The target is a bacterial CENP-V/GFA domain-containing protein.

Target sequence: MTAPYTGRCQCGQVRYEIRAEPLTVYACHCRECQRQSASAFGMSMPVPRAAVILLQGTPKQWSRTSDSGREVVCFFCGECGTRLFHNPTRNPQITNIKPGTLDDTRELRAVGNLWIRSAQPWIHCSEETLNYQGQPTPEEYSQLLDKFSLQMPVREE

Starting minibinder sequence: MDLSKKEQDEYAEKTKKDKVDELVDIYKEFIKENPNSPKKQKEMKRKLEYLLMVEYYKIYFLFLDNPSEDLLKIYEKHLKELEKRLKALN

Predicted structure:
Amino acid sequence: MTAPYTGRCQCGQVRYEIRAEPLTVYACHCRECQRQSASAFGMSMPVPRAAVILLQGTPKQWSRTSDSGREVVCFFCGECGTRLFHNPTRNPQITNIKPGTLDDTRELRAVGNLWIRSAQPWIHCSEETLNYQGQPTPEEYSQLLDKFSLQMPVREE
Amino acid sequence: MDLSKKEQDEYAEKTKKDKVDELVDIYKEFIKENPNSPKKQKEMKRKLEYLLMVEYYKIYFLFLDNPSEDLLKIYEKHLKELEKRLKALN
């Protein structure tokens, strides 16, 4: 995967570009991520917030308070409802892209699983990924960044 | 980690200086082994700049409860230094 990356909502009215390499990619199995994704887990791809450029359209916003008391501003297409990215208020330099909205997902790989204590029982989390029972500590989050960045350098051919 | 703004900035300055030196050394070895490969050299410079960015965000998350407002400026300064030193090599 090589920047820039582009993505859009289902109807195509909201389009974005990411002008930096991702910091990491993970799946979160907490109950809220299951609800927001309408799926077994939600995926997140944190990137530098300044690297996210809206190319077309303006998503609607919705704010929630996480279980840790932190506010998260969620962005979605007002026409088709597609959840595009989240802006955690605590981490103002970060945007969490919903990577299923990327135009090209063929090389998309999660390096970690968060909140596996609430994962649906049929989900298998590989021993090759970083698997955390709940929310990772800052040091554990650093492991997610290291694991992902090592994958990026190995593509030097 | 629960450090004051000044302590965070000093940590970031030292860590990034050490990292820039490390990345420049990696590039010196790389061009020695790939002297006539300008496409590979350009891609390696890009990877090294990415690794500096990763180091910045690791520091940023370490101080997540109260990150210094100057951490981004420190990163930008060291990124410019890295770019300059890599360009000077070729």

All structures and binding outcomes described here come from computation, and none has been measured.

The first step changes Leu64 to Ser, in the loop after the binder's second helix, and is predicted to boost binding. Leucine rests against the target's Arg90, whereas serine only grazes Arg90 and Asn91. Farther away, binder Leu51 comes into contact with target Ser149. A small polar side chain plausibly suits this polar target loop better than a hydrophobic one. The variant becomes the parent, the best design so far and the basis for further substitutions.

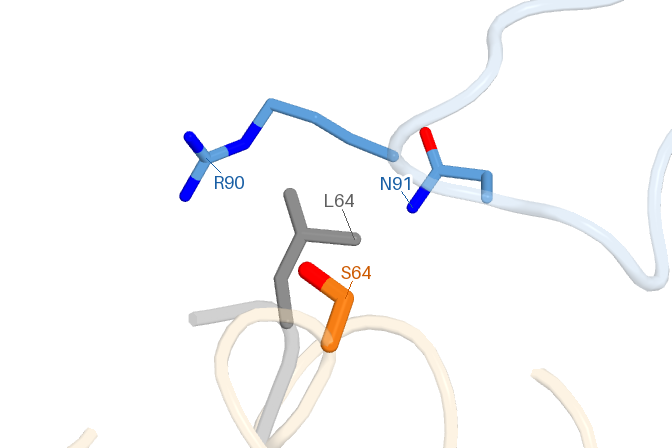
Leu64 to Ser beside target Arg90 and Asn91, with the old side chain in gray, the new one in orange and target residues in blue. Only one of the repeated predictions is pictured each time, with dashes for its possible hydrogen bonds; only those that persist from model to model count as bonds in the text.

Lys47 to Ile and Phe61 to Val, both in the second helix, are together predicted to diminish binding. Isoleucine touches target Val154 but cannot make lysine's hydrogen bond to the backbone of Met152. Phenylalanine lies against target Asn91, Ile94, Tyr141 and Leu145; valine keeps only Tyr141 and adds Pro138. Either the missing bond or the poorer filling of a largely hydrophobic patch could be responsible, and neither substitution is kept.

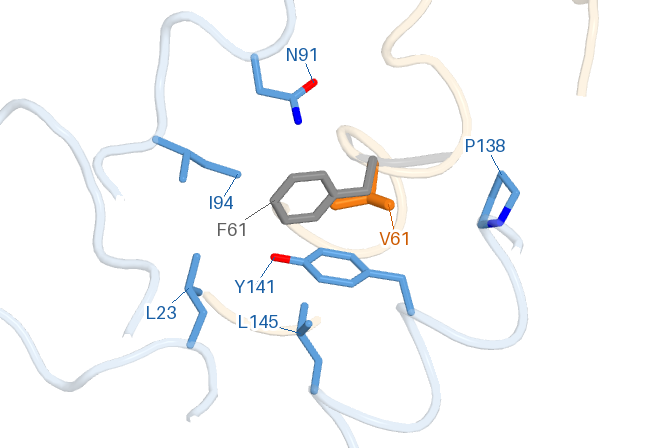
Phe61 to Val, with target Asn91, Ile94, Pro138, Tyr141 and Leu145.

Met1 to Lys, at the binder's amino terminus, is predicted to be harmless, leaving binding about the same. Neither residue has a lasting contact with the target. Elsewhere, a salt bridge to target Glu156 passes from binder Lys40 to Lys42, among other shifts that appear to balance out. The parent retains methionine.

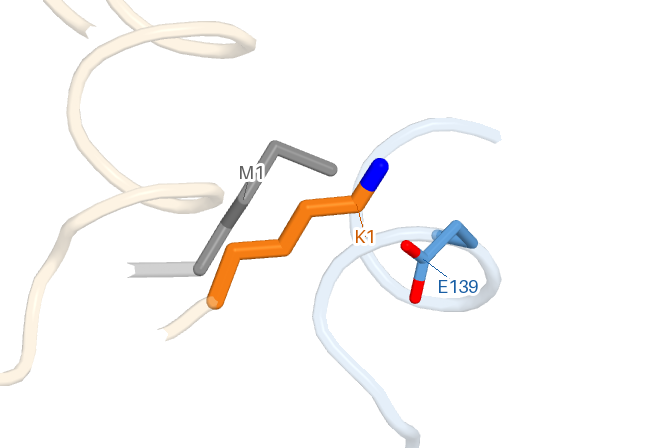
Met1 to Lys, shown with target Glu139.

The next step pairs Glu43 to Met with Tyr50 to Trp in the second helix, and is predicted to be harmful. Methionine keeps the contact with target Arg155 and adds Glu156. Tryptophan preserves tyrosine's hydrogen bond to the backbone of target Pro22 and its contacts with Glu21, Ser149 and Met152, while also reaching Phe148 and Val154. The broader contact does not explain the setback, although binder Lys40 does lose its salt bridge to target Glu156. The pair is dropped.

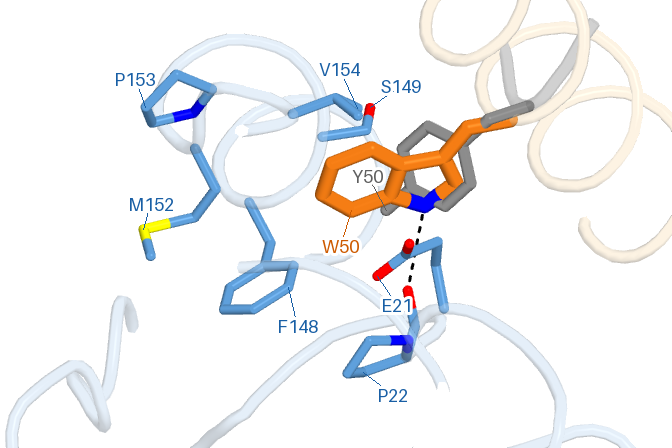
Tyr50 to Trp among target Glu21, Pro22, Phe148, Ser149, Met152 and Val154.

Combining Lys47 to Arg with Tyr50 to Arg is predicted to diminish binding sharply. Binder Arg47 meets target Val154 but lacks the hydrogen bond to Met152. Binder Arg50 still bonds to the backbone of target Pro22 and touches Met152, yet gives up Glu21 and Ser149, and the binder's Leu51 and Val54 also leave Ser149. A flexible, charged chain may be a poor replacement for a flat ring here, though the two effects cannot be separated. The parent stands.

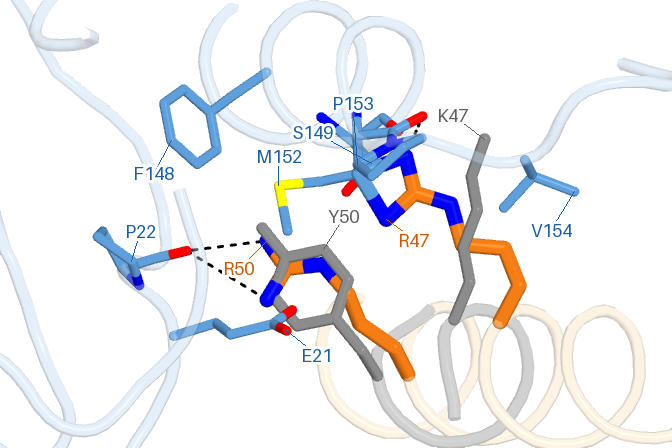
Tyr50 to Arg and Lys47 to Arg, with target Glu21, Pro22, Ser149, Met152 and Val154.

On its own, Glu43 to Ala is predicted to be helpful. Alanine touches target Arg155, as glutamate does. The gains appear a helical turn away, where binder Arg46 forms a hydrogen bond to the backbone of Arg155 and a salt bridge with target Glu157, although binder Lys40 loses its bridge to Glu156. Removing a negative charge near the target's acidic tail may let that tail settle against the helix, and alanine itself favors helical structure. Ala43 is carried forward.

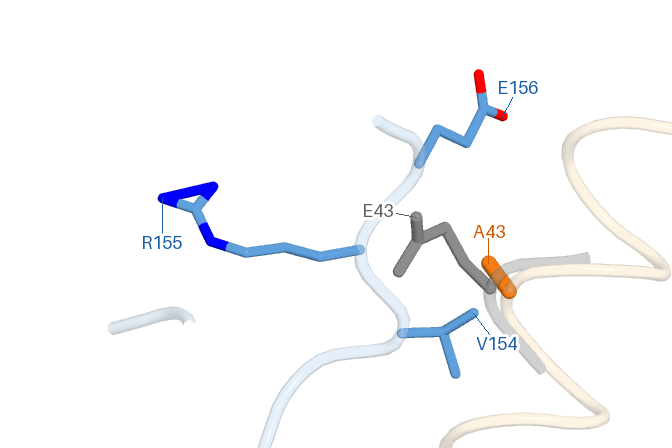
Glu43 to Ala beside target Val154, Arg155 and Glu156.

At the same position, Ala43 to Ser is predicted to diminish binding. Serine stays against target Arg155 and adds hydrogen bonds to the backbone of Arg155 and Glu156, but binder Arg46 loses its own bond to Arg155. The new bonds may fail to repay that loss, the removal of water from the hydroxyl and serine's weaker preference for a helix. Alanine stays.

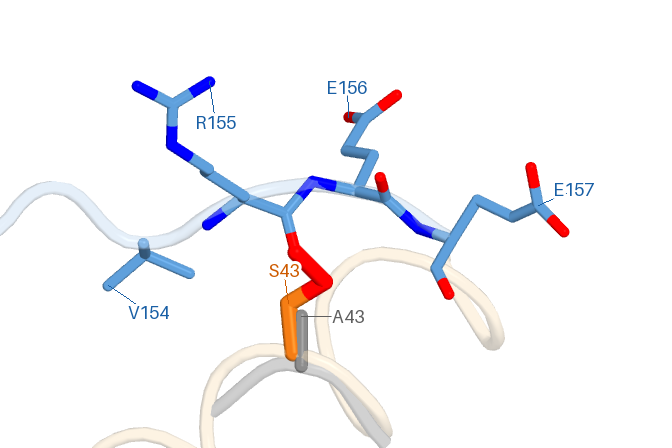
Ala43 to Ser alongside the target segment from Val154 to Glu157.

Tyr50 to Met, in the second helix, is predicted to be very harmful. Methionine reaches the same target residues, Glu21, Ser149 and Met152, but has no hydroxyl to bond with the backbone of Pro22. Binder Val54 also parts from target Ser149. Since the tryptophan and arginine variants keep the Pro22 bond and still fare poorly, albeit alongside other substitutions, the position probably depends on tyrosine's shape as well as its hydrogen bond. The parent keeps Tyr50.

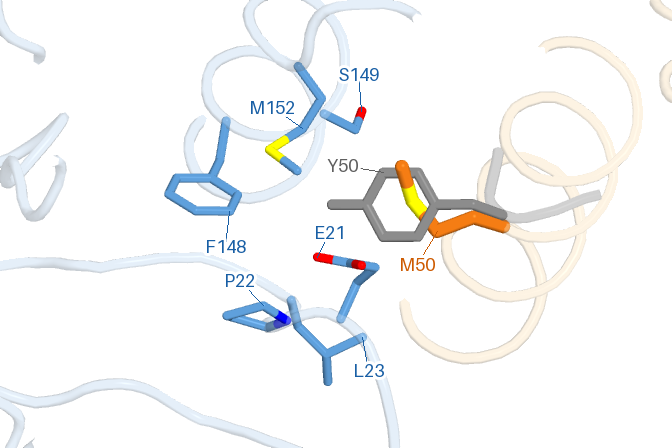
Tyr50 to Met, with target Glu21, Pro22, Ser149 and Met152.

One residue along, Leu51 to His is predicted to diminish binding. Both side chains lie against target Ser149, so the direct contact offers little explanation. Nearby, binder Lys47 loses its hydrogen bond to target Met152, and binder Val54 loses touch with target Leu145. The polar ring may disturb the way the binder and target helices sit together. Leucine is retained.

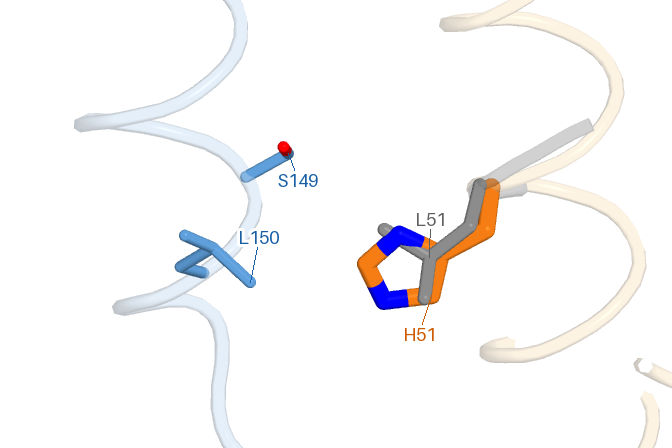
Leu51 to His next to target Ser149 and Leu150.

A step that makes both Met53 to Phe and Tyr56 to Phe, in the second helix, is predicted to diminish binding greatly. Methionine only brushes target Glu21, Leu23 and Pro48, whereas Phe53 sits against the latter two. Phe56 remains beside target Gln93 but lacks the hydroxyl that bonds to it. Meanwhile, binder Tyr57 exchanges target Pro48 for Tyr141 and Leu145, and binder Val54 and Lys58 lose contacts with the target helix. The cause could be the lost bond, crowding by the new ring at position 53, or both. Neither change is adopted.

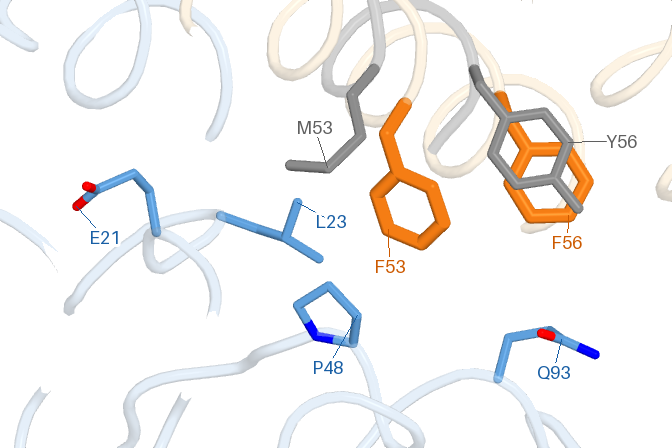
Met53 to Phe and Tyr56 to Phe, with target Glu21, Leu23, Pro48 and Gln93.

Lys16 to Leu in the first helix, together with Asp65 to Pro in the loop after the second, is predicted to boost binding. Position 16 has no persistent target contact in either form. Proline gives up aspartate's salt bridges to target Arg70 and Arg90 and instead leans on Arg90, while binder Ser64 gains a hydrogen bond to target Asn91. Proline may stiffen the loop in a useful shape, and leucine may stabilize the binder's fold, but neither is tested alone. Both enter the parent.

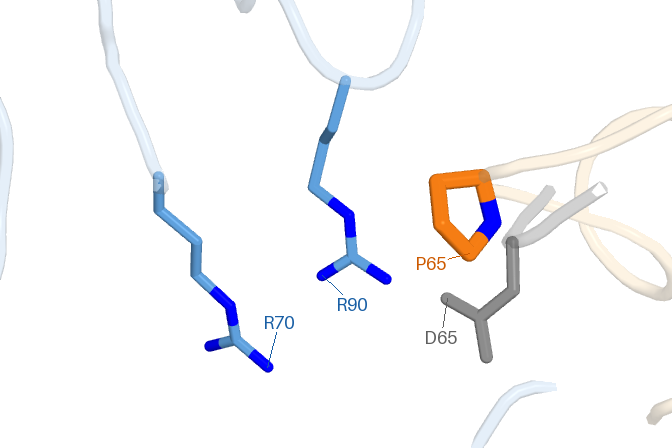
Asp65 to Pro, with target Arg70 and Arg90.

Back in the second helix, Lys47 to Met with Tyr60 to Thr is predicted to be harmful. Methionine maintains lysine's contacts with target Met152 and Val154 but cannot donate its backbone-directed hydrogen bond. Tyrosine spans target Asn91, Gln93 and Ile94 and bonds to the backbone of Gln93, whereas the short threonine merely touches Gln93. Binder Tyr56 loses its hold on Gln93 too. Each substitution removes a polar anchor, so either may contribute, and the parent is unchanged.

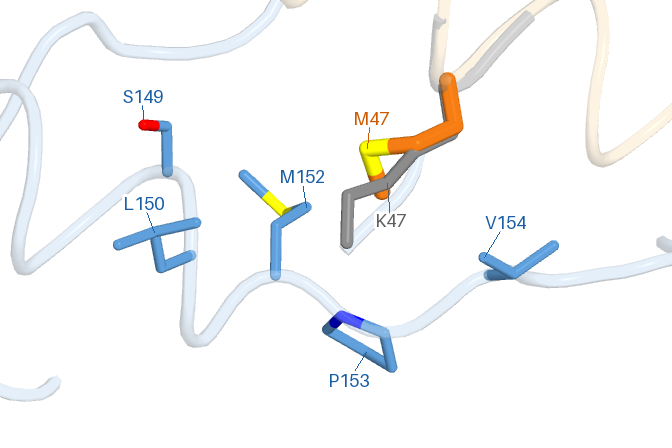
Lys47 to Met near target Ser149, Met152 and Val154.

Tyr57 to Val in the second helix and Ser64 to Asp in the adjoining loop are jointly predicted to be strongly harmful. Tyrosine covers the hydrophobic target residues Leu23, Pro48 and Ile94, while valine reaches only Leu23 and Leu145. Aspartate trades serine's hydrogen bond to target Asn91 for salt bridges with Arg70 and Arg90. Binder Lys47, Leu51 and Val54 all lose contacts as well, which suggests that the added charge pairing cannot make up for a loosened helix. The variant is set aside.

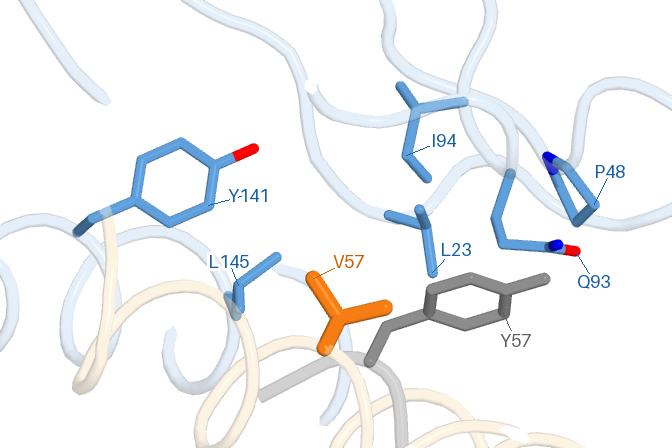
Tyr57 to Val among target Leu23, Pro48, Ile94 and Leu145.

When Tyr50 to Met is joined by Leu62 to Tyr, near the end of the second helix, the pair is predicted to diminish binding severely. Methionine again forfeits the hydrogen bond to target Pro22, and binder Tyr60 loses contact with target Ile94. Position 62 scarcely reaches target Pro138 with either side chain. Because Tyr50 to Met alone is so costly in an earlier parent, it is the likelier cause. Neither substitution is retained.

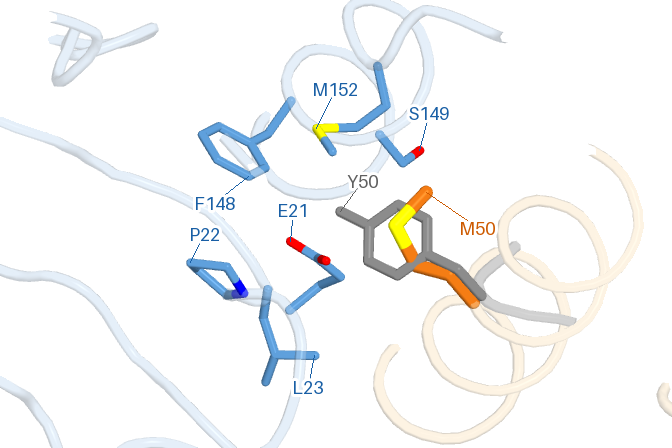
Tyr50 to Met, shown with target Glu21, Pro22, Leu23, Phe148, Ser149 and Met152.

Changing Tyr60 to Trp is predicted to be harmful. The larger ring still meets target Asn91 and Gln93 and adds Pro92, but it loses Ile94 and the hydrogen bond to the Gln93 backbone. Binder Tyr56 also fits less closely against Gln93. Aromatic bulk alone seems insufficient at this target loop, where tyrosine places a donor within reach of the backbone. The parent keeps Tyr60.

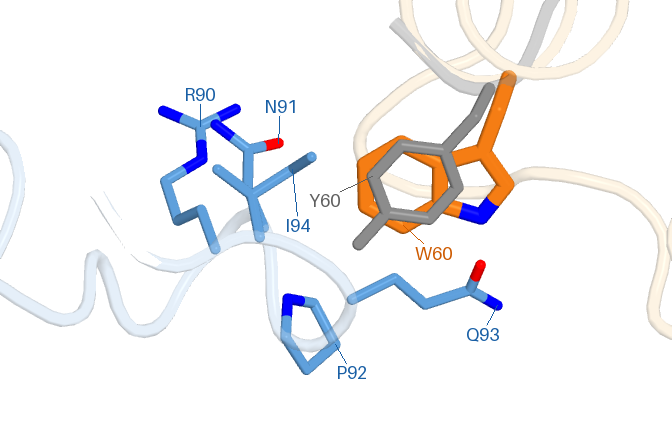
Tyr60 to Trp beside the target stretch from Arg90 to Ile94.

Ala43 to Tyr, earlier in the same helix, is predicted to diminish binding. In this parent alanine touches target Arg155 and Glu156, whereas tyrosine touches only Arg155. The bulky ring may hold the target's tail away from the helix, in keeping with a preference for a small nonpolar residue here. Alanine remains.

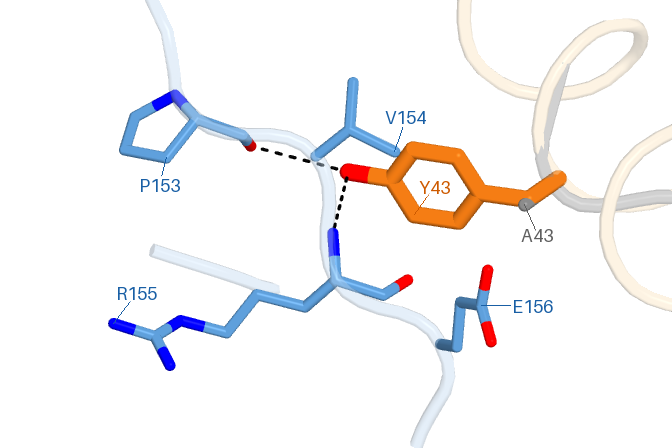
Ala43 to Tyr, with target Pro153, Val154, Arg155 and Glu156.

The best design overall carries Lys16 to Leu, Glu43 to Ala, Leu64 to Ser and Asp65 to Pro. Together these are predicted to boost binding greatly over the start, and the interface is modelled with confidence.

Final sequence: MDLSKKEQDEYAEKTLKDKVDELVDIYKEFIKENPNSPKKQKAMKRKLEYLLMVEYYKIYFLFSPNPSEDLLKIYEKHLKELEKRLKALN

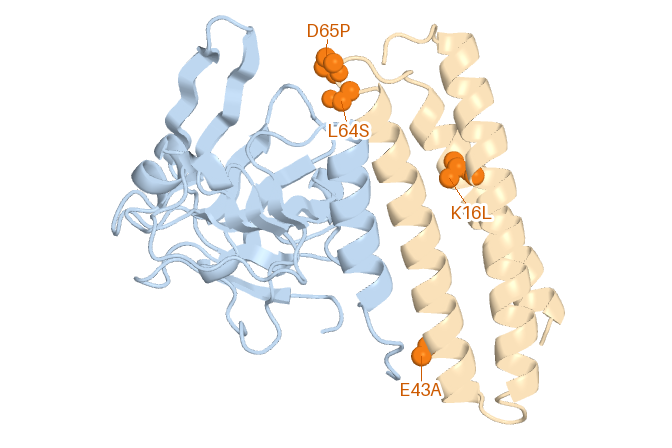
The whole final complex, with the target in pale blue, the binder in pale orange and the side chains that differ from the start as orange spheres.

Against this target, the predictions favor a binder helix whose aromatic side chains combine close fit with well-placed hydrogen bonds. The clearest cases are binder Tyr50 and Tyr60, which bond to the target backbone at Pro22 and Gln93. Binder Tyr57 and Phe61 cover the hydrophobic surface around target Ile94, while binder Lys47 and Tyr56 bond to target Met152 and Gln93, though the support for these four comes from paired substitutions. Along the target helix, the favored design sets aliphatic Leu51 and Val54 against target Ser149, and Lys58 against target Asp146.

At the edges, the predictions favor compact residues: alanine at binder position 43 beside the acidic tail, and serine and proline at 64 and 65 beside target Asn91 and Arg90. They disfavor shrinking the central aromatics, enlarging the tyrosines to tryptophan, and placing an acidic, polar or bulky residue at position 43. An extra hydrogen bond or salt bridge is not expected to help when it comes at the expense of the contacts that seat the helix.